User: A tryptophan stands out on a helix at this site of the target, a bacterial pyridoxamine 5'-phosphate oxidase putative domain-containing protein. What does such a site ask of a 91-residue minibinder?

Target sequence: MSQRGFFAALPLSTLLATPSAAAAWTPHAYAGANTIELRTVAAGEGEHWFPVWVVVIDDQVYVRLGPRAAGRIEKNQAAPYVGVRILGQQFERVRAEPAPDYTEPVAKAMAAKYWSDLIVHHFSHPLTLRLVPEPGGDTLHH

Starting binder: MRVRLEYLRGDLYRMELEYDGVVYEFELNIGENGKGSIKDEAQPNELQSLLYEFKRLNPKAIPLLAAVMIEFLNRVDRGEITSMEAEIPPN

Reply: We can compare each edit with the incumbent, the best design so far. Every structure and binding effect described here is computed, not measured.

User: What does p.Pro63Ala do, in the binder's second helix?

Reply: Predicted affinity falls sharply. Pro63 rests against the target's His122, and the alanine variant cannot be placed reliably. The proline ring may supply a contact or a local shape that a methyl group cannot.

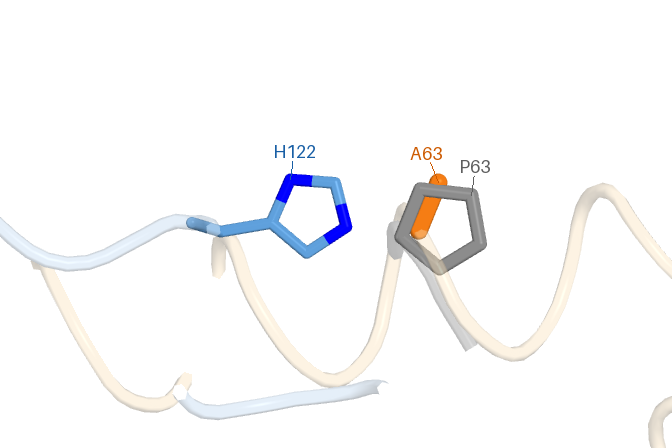
The edit p.Pro63Ala, laid onto the earlier pose beside target His122, with the old side chain gray, the new one orange and target residues blue. Throughout, dashed lines are the polar contacts of just the one model drawn; the text counts only contacts that most of the models share.

User: And p.Pro44Arg, in the first helix?

Reply: The calculation strongly disfavors it. Pro44 only grazes the target's Trp115, and the arginine variant has no dependable pose. So faint a contact does not explain so large a loss.

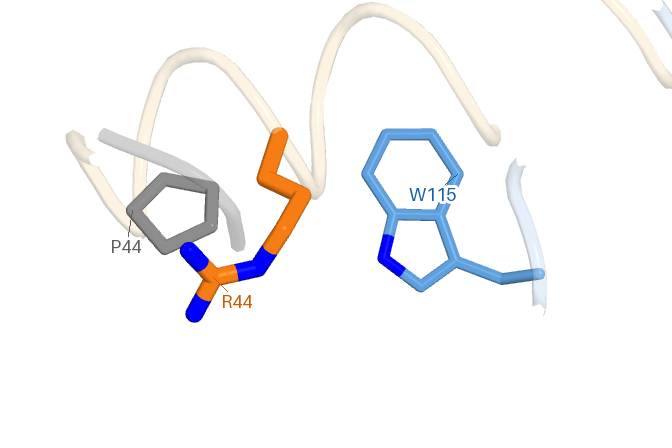
The edit p.Pro44Arg beside target Trp115.

User: What about p.Tyr52Val, further along that helix?

Reply: It is predicted to be damaging. The binder's Tyr52 lies against target Leu118. The variant's placement is uncertain, but valine plausibly lacks the reach, and its branched side chain generally suits helices less well.

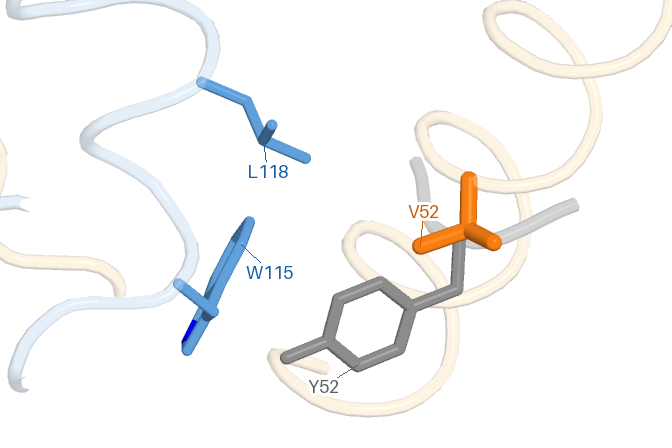
The edit p.Tyr52Val with target Trp115 and Leu118.

User: How does the neighboring p.Leu51Phe fare?

Reply: Predicted affinity falls. The binder's Leu51 nestles among the target's hydrophobic Trp115, Leu118 and Ile119. No trustworthy pose emerges with phenylalanine, whose rigid ring may fit this patch poorly.

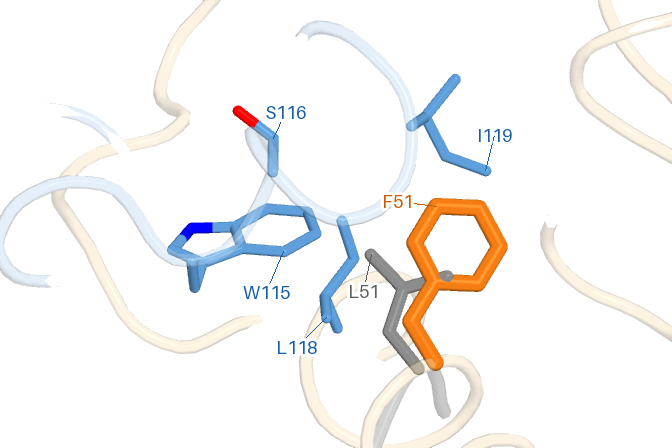
The edit p.Leu51Phe among target Trp115, Ser116, Leu118 and Ile119.

User: What happens with p.Glu32Tyr, in a binder loop?

Reply: It is predicted to be tolerated, with no real gain, so the incumbent stays. Glu32 hydrogen-bonds to target His48, touches Phe50 and forms salt bridges with Arg68 and Arg72. Tyrosine gives up the salt bridges but hydrogen-bonds to His48 and Arg72 while lying against Phe50 and both arginines, which may compensate.

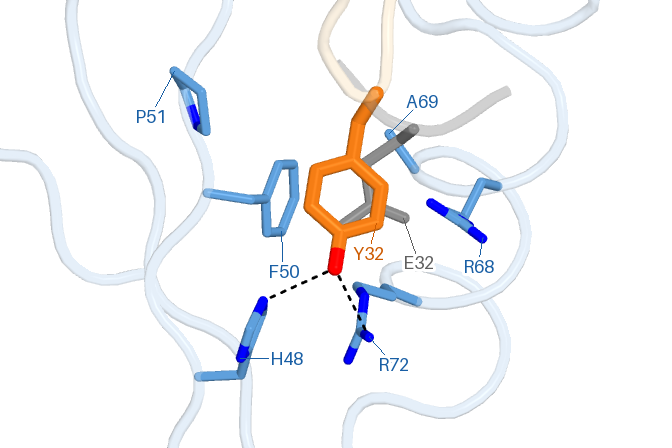
The edit p.Glu32Tyr with target His48, Phe50, Arg68 and Arg72.

User: And p.Lys35Asn, in the fourth strand?

Reply: Predicted affinity rises, and this variant becomes the incumbent. Lysine leans on the target's Leu65, whereas asparagine hydrogen-bonds to the backbone of target Pro51. Binder Glu32 also trades packing against target Arg68 for a backbone hydrogen bond. A short, neutral amide may suit this arginine-bearing region better than another positive charge.

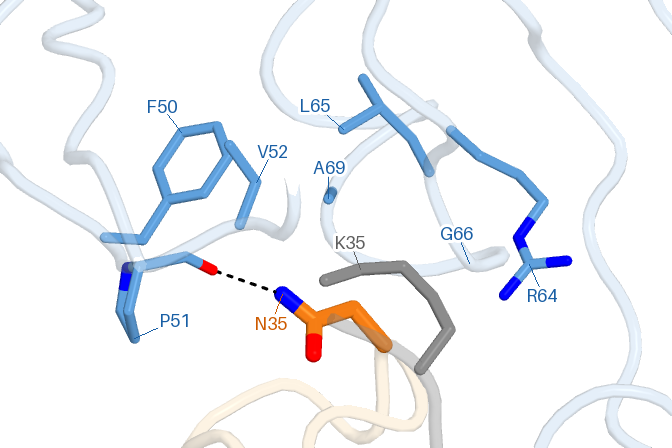
The edit p.Lys35Asn near target Pro51, Val52, Arg64 and Leu65.

User: With Asn35 in place, what does p.Ala66Val do in the second helix?

Reply: It is predicted to be very damaging. The binder's Ala66 sits against target His122, while valine also reaches Ile119 and Phe123. More contact need not mean better fit: the added bulk may crowd a closely packed spot.

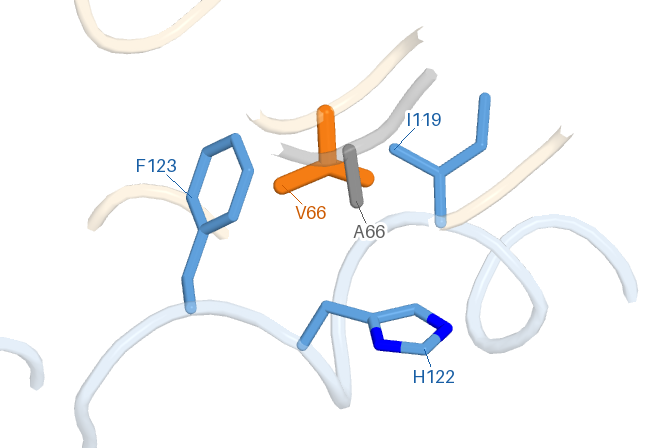
The edit p.Ala66Val with target Ile119, His122 and Phe123.

User: What about p.Ile70Leu, one turn along?

Reply: Predicted affinity is essentially unchanged, and the edit is not kept. Both side chains lie against the target's Phe123, which suggests that their branching matters little here.

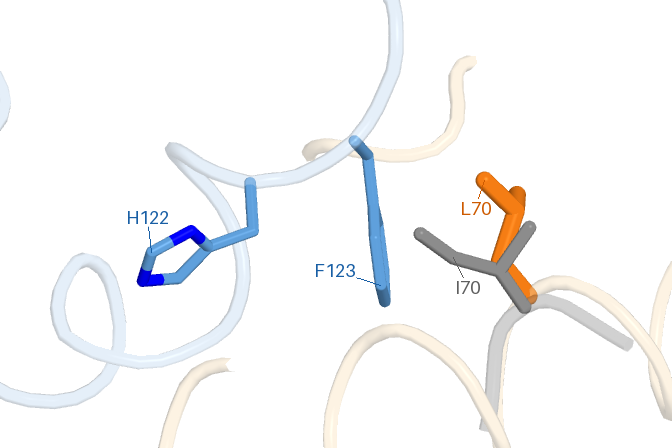
The edit p.Ile70Leu beside target His122 and Phe123.

User: And p.Ala66Phe?

Reply: Predicted affinity drops steeply. The small alanine touching target His122 becomes a large ring, and the binder no longer settles into a credible pose. Together with the valine result, this suggests there is little spare room.

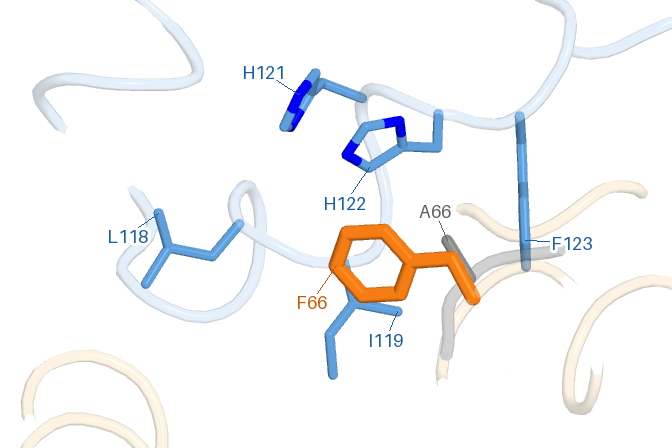
The edit p.Ala66Phe among target Leu118, Ile119, His122 and Phe123.

User: What does p.Leu51Phe do now that the incumbent carries Asn35?

Reply: It is heavily disfavored by the calculation. Phenylalanine keeps leucine's contact with target Ile119 but loses Trp115 and Leu118, and binder Asn35 loses its bond to target Pro51. The ring seems to fit badly enough to disturb other parts of the interface.

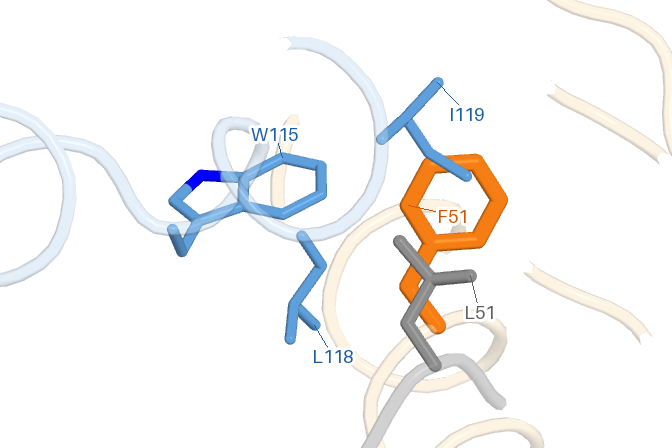
The edit p.Leu51Phe with target Trp115, Leu118 and Ile119.

User: How about p.Lys55Thr, in the first helix?

Reply: Predicted affinity declines. Lys55 merely brushes target Leu118, and threonine makes no consistent contact. The effect may be indirect, since binder Leu51 loses target Leu118, binder Ile38 loses target Ser116, and the contacts of binder Glu32 rearrange.

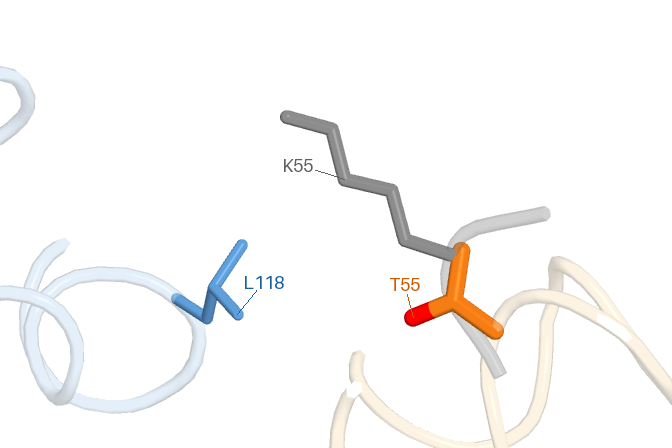
The edit p.Lys55Thr near target Leu118.

User: What comes of p.Glu32Lys?

Reply: A large fall in predicted affinity. Glutamate's hydrogen bonds to target His48 and Arg68 disappear, and lysine only skims Arg68 and Arg72, probably because like charges repel. Binder Leu51 also slips off target Trp115 and Leu118.

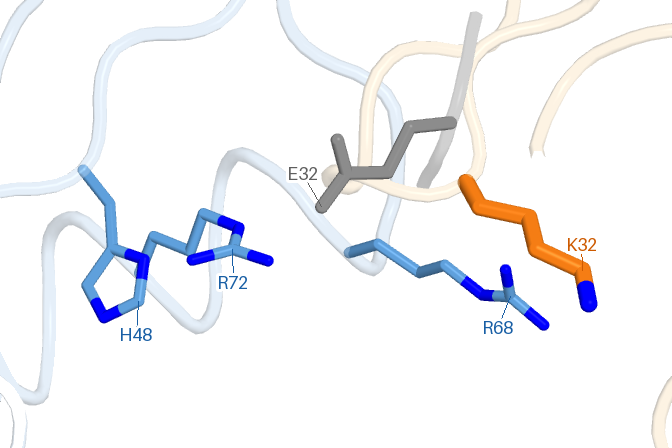
The edit p.Glu32Lys with target His48, Arg68 and Arg72.

User: And p.Glu32Ser at the same position?

Reply: The calculation disfavors it. Serine touches target Arg68 but makes neither of those hydrogen bonds. Glutamate and tyrosine both bond to target His48, while lysine and serine do not, so that link may be what this position needs.

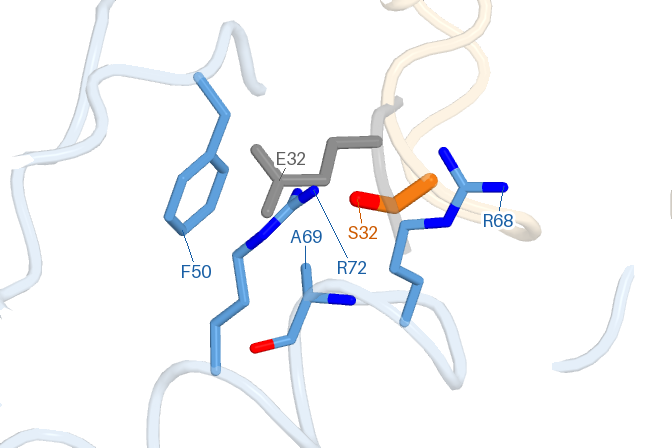
The edit p.Glu32Ser, with the old binder laid onto the new pose, near target Phe50, Arg68, Ala69 and Arg72.

User: What does p.Leu51Asp do?

Reply: It is predicted to be severely damaging. Leucine's fit among target Trp115, Leu118 and Ile119 gives way to an unresolved pose. Burying a short, charged side chain in that oily patch would probably cost its hydration with little in return.

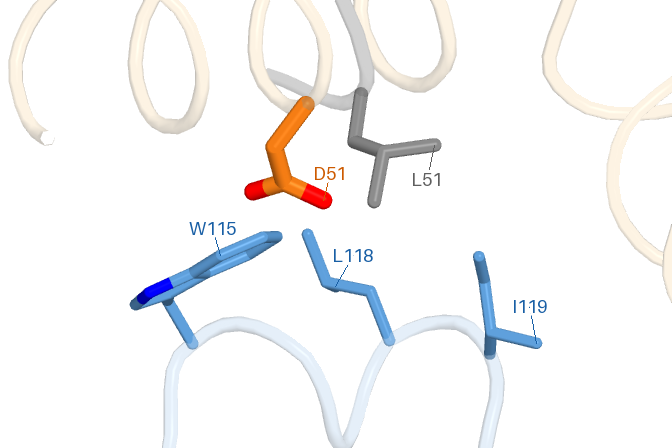
The edit p.Leu51Asp, laid onto the earlier pose, with target Trp115, Leu118 and Ile119.

User: What about p.Leu65Val, in the binder's second helix?

Reply: Predicted affinity falls a long way. Either side chain has only a glancing contact with target Ile119. Elsewhere, binder Ile62 gains contact with that residue, and binder Asn35 loses its bond to target Pro51. These changes do not readily explain the size of the loss.

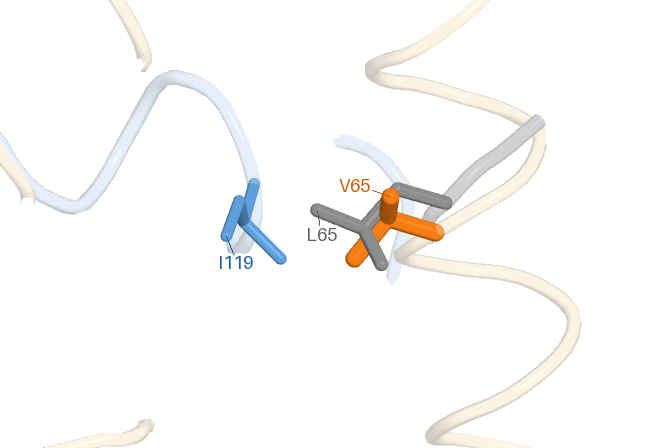
The edit p.Leu65Val beside target Ile119.

User: How does p.Pro44Lys fare?

Reply: It is predicted to be advantageous and joins Asn35 in the incumbent. Proline has no stable contact here, whereas lysine lies against target Trp115, as its long chain and charge often do with aromatic rings. The pose also shifts: binder Asn33 gains target Val52 and a hydrogen bond to the Arg64 backbone, while binder Asn35 loses its bond to target Pro51.

The gain may therefore reflect the whole rearrangement. Charge alone is an unlikely explanation given the arginine round, although that variant lacks Asn35.

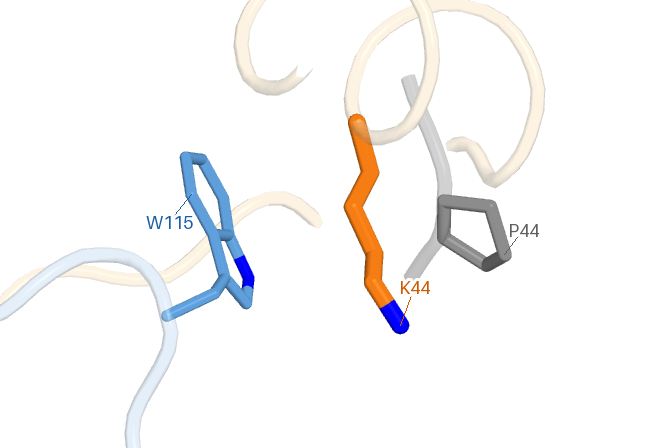
The edit p.Pro44Lys beside target Trp115.

User: And p.Asn33Met, in the binder loop?

Reply: This is strongly disfavored by the calculation. Asn33 hydrogen-bonds to the backbone of target Arg64 and Gly66, tucked against Val52, Leu65 and Ala69. Methionine has no amide to replace those bonds and makes only light contacts, which probably explains the loss. Binder Asn35 also loses a bond to the backbone of target Trp53.

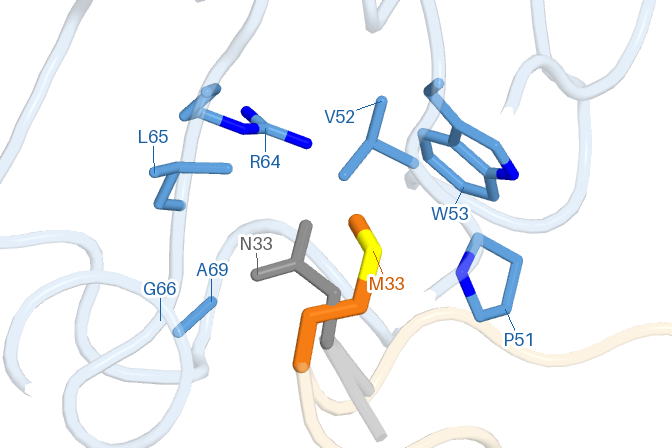
The edit p.Asn33Met among target Val52, Trp53, Arg64, Leu65 and Gly66.

User: What happens with p.Ile70Glu?

Reply: The calculation favors it, and it is carried forward with Asn35 and Lys44. Glutamate keeps isoleucine's contact with target Phe123, reaches Ser124 and hydrogen-bonds to its backbone. Binder Ala66 and Met69 also gain Phe123, though binder Leu51 loses target Trp115. Since leucine changes little here, the polar tip is a plausible source of the gain.

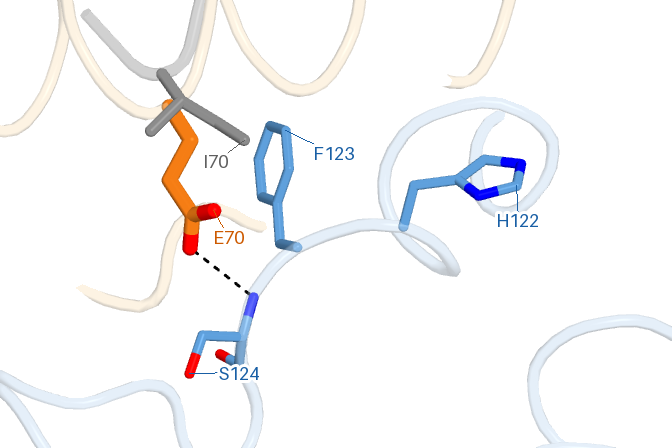
The edit p.Ile70Glu with target His122, Phe123 and Ser124.

User: What about p.Gly31Trp, in the third strand?

Reply: Predicted affinity holds about level, so the incumbent keeps glycine. Tryptophan turns a marginal contact with target Pro51 into real packing, but binder Glu32 loses its salt bridge to target Arg68. The effects may cancel.

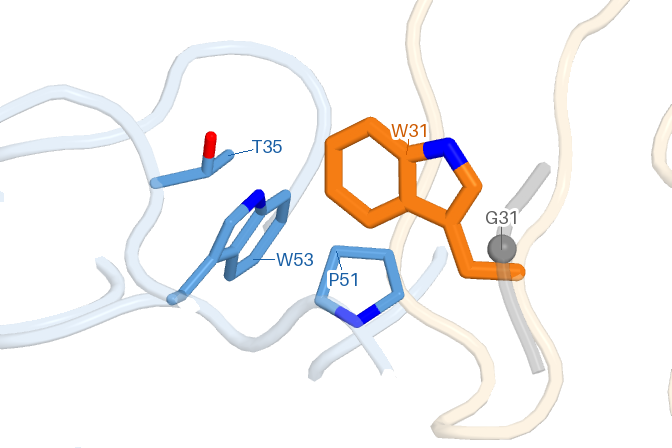
The edit p.Gly31Trp near target Thr35, Pro51 and Trp53.

User: Which design comes out best overall?

Reply: The one carrying p.Lys35Asn, p.Pro44Lys and p.Ile70Glu. Its predicted affinity is far above that of the start, and its interface is modelled with confidence.

Its sequence is: MRVRLEYLRGDLYRMELEYDGVVYEFELNIGENGNGSIKDEAQKNELQSLLYEFKRLNPKAIPLLAAVMEEFLNRVDRGEITSMEAEIPPN

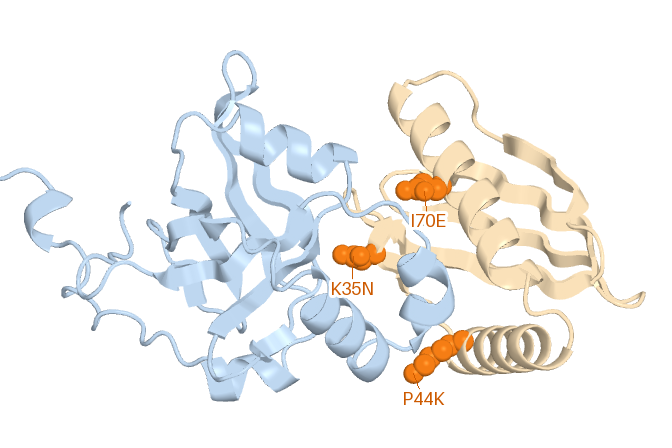
The whole final complex, with the target pale blue, the binder pale orange and the side chains that differ from the start as orange spheres.

User: So what does this target want from a binder?

Reply: The predictions favor well-fitted, mostly hydrophobic packing along the target stretch from Trp115 to Phe123. The binder's Lys44, Leu47 and Gln48 meet Trp115, its Leu51 and Tyr52 together cover Leu118 and Ile119, and its Pro63 and small Ala66 sit against His122. Binder Met69, Glu70 and Leu73 gather around Phe123, with the glutamate also bonding to the backbone of target Ser124.

Across the rest of the site, they favor precise polar contacts. Binder position 32 does best with a long side chain that hydrogen-bonds to target His48 and suits Arg68 and Arg72, either glutamate or tyrosine. Asparagines at binder positions 33 and 35 bond to the target's backbone.

The calculations argue against extra bulk at binder position 66, phenylalanine or aspartate at 51, lysine or serine at 32, methionine at 33 and, at least in the starting design, arginine at 44. They also disfavor the smaller replacements tried for binder Tyr52, Lys55, Pro63 and Leu65, even though Lys55 and Leu65 hardly reach the target.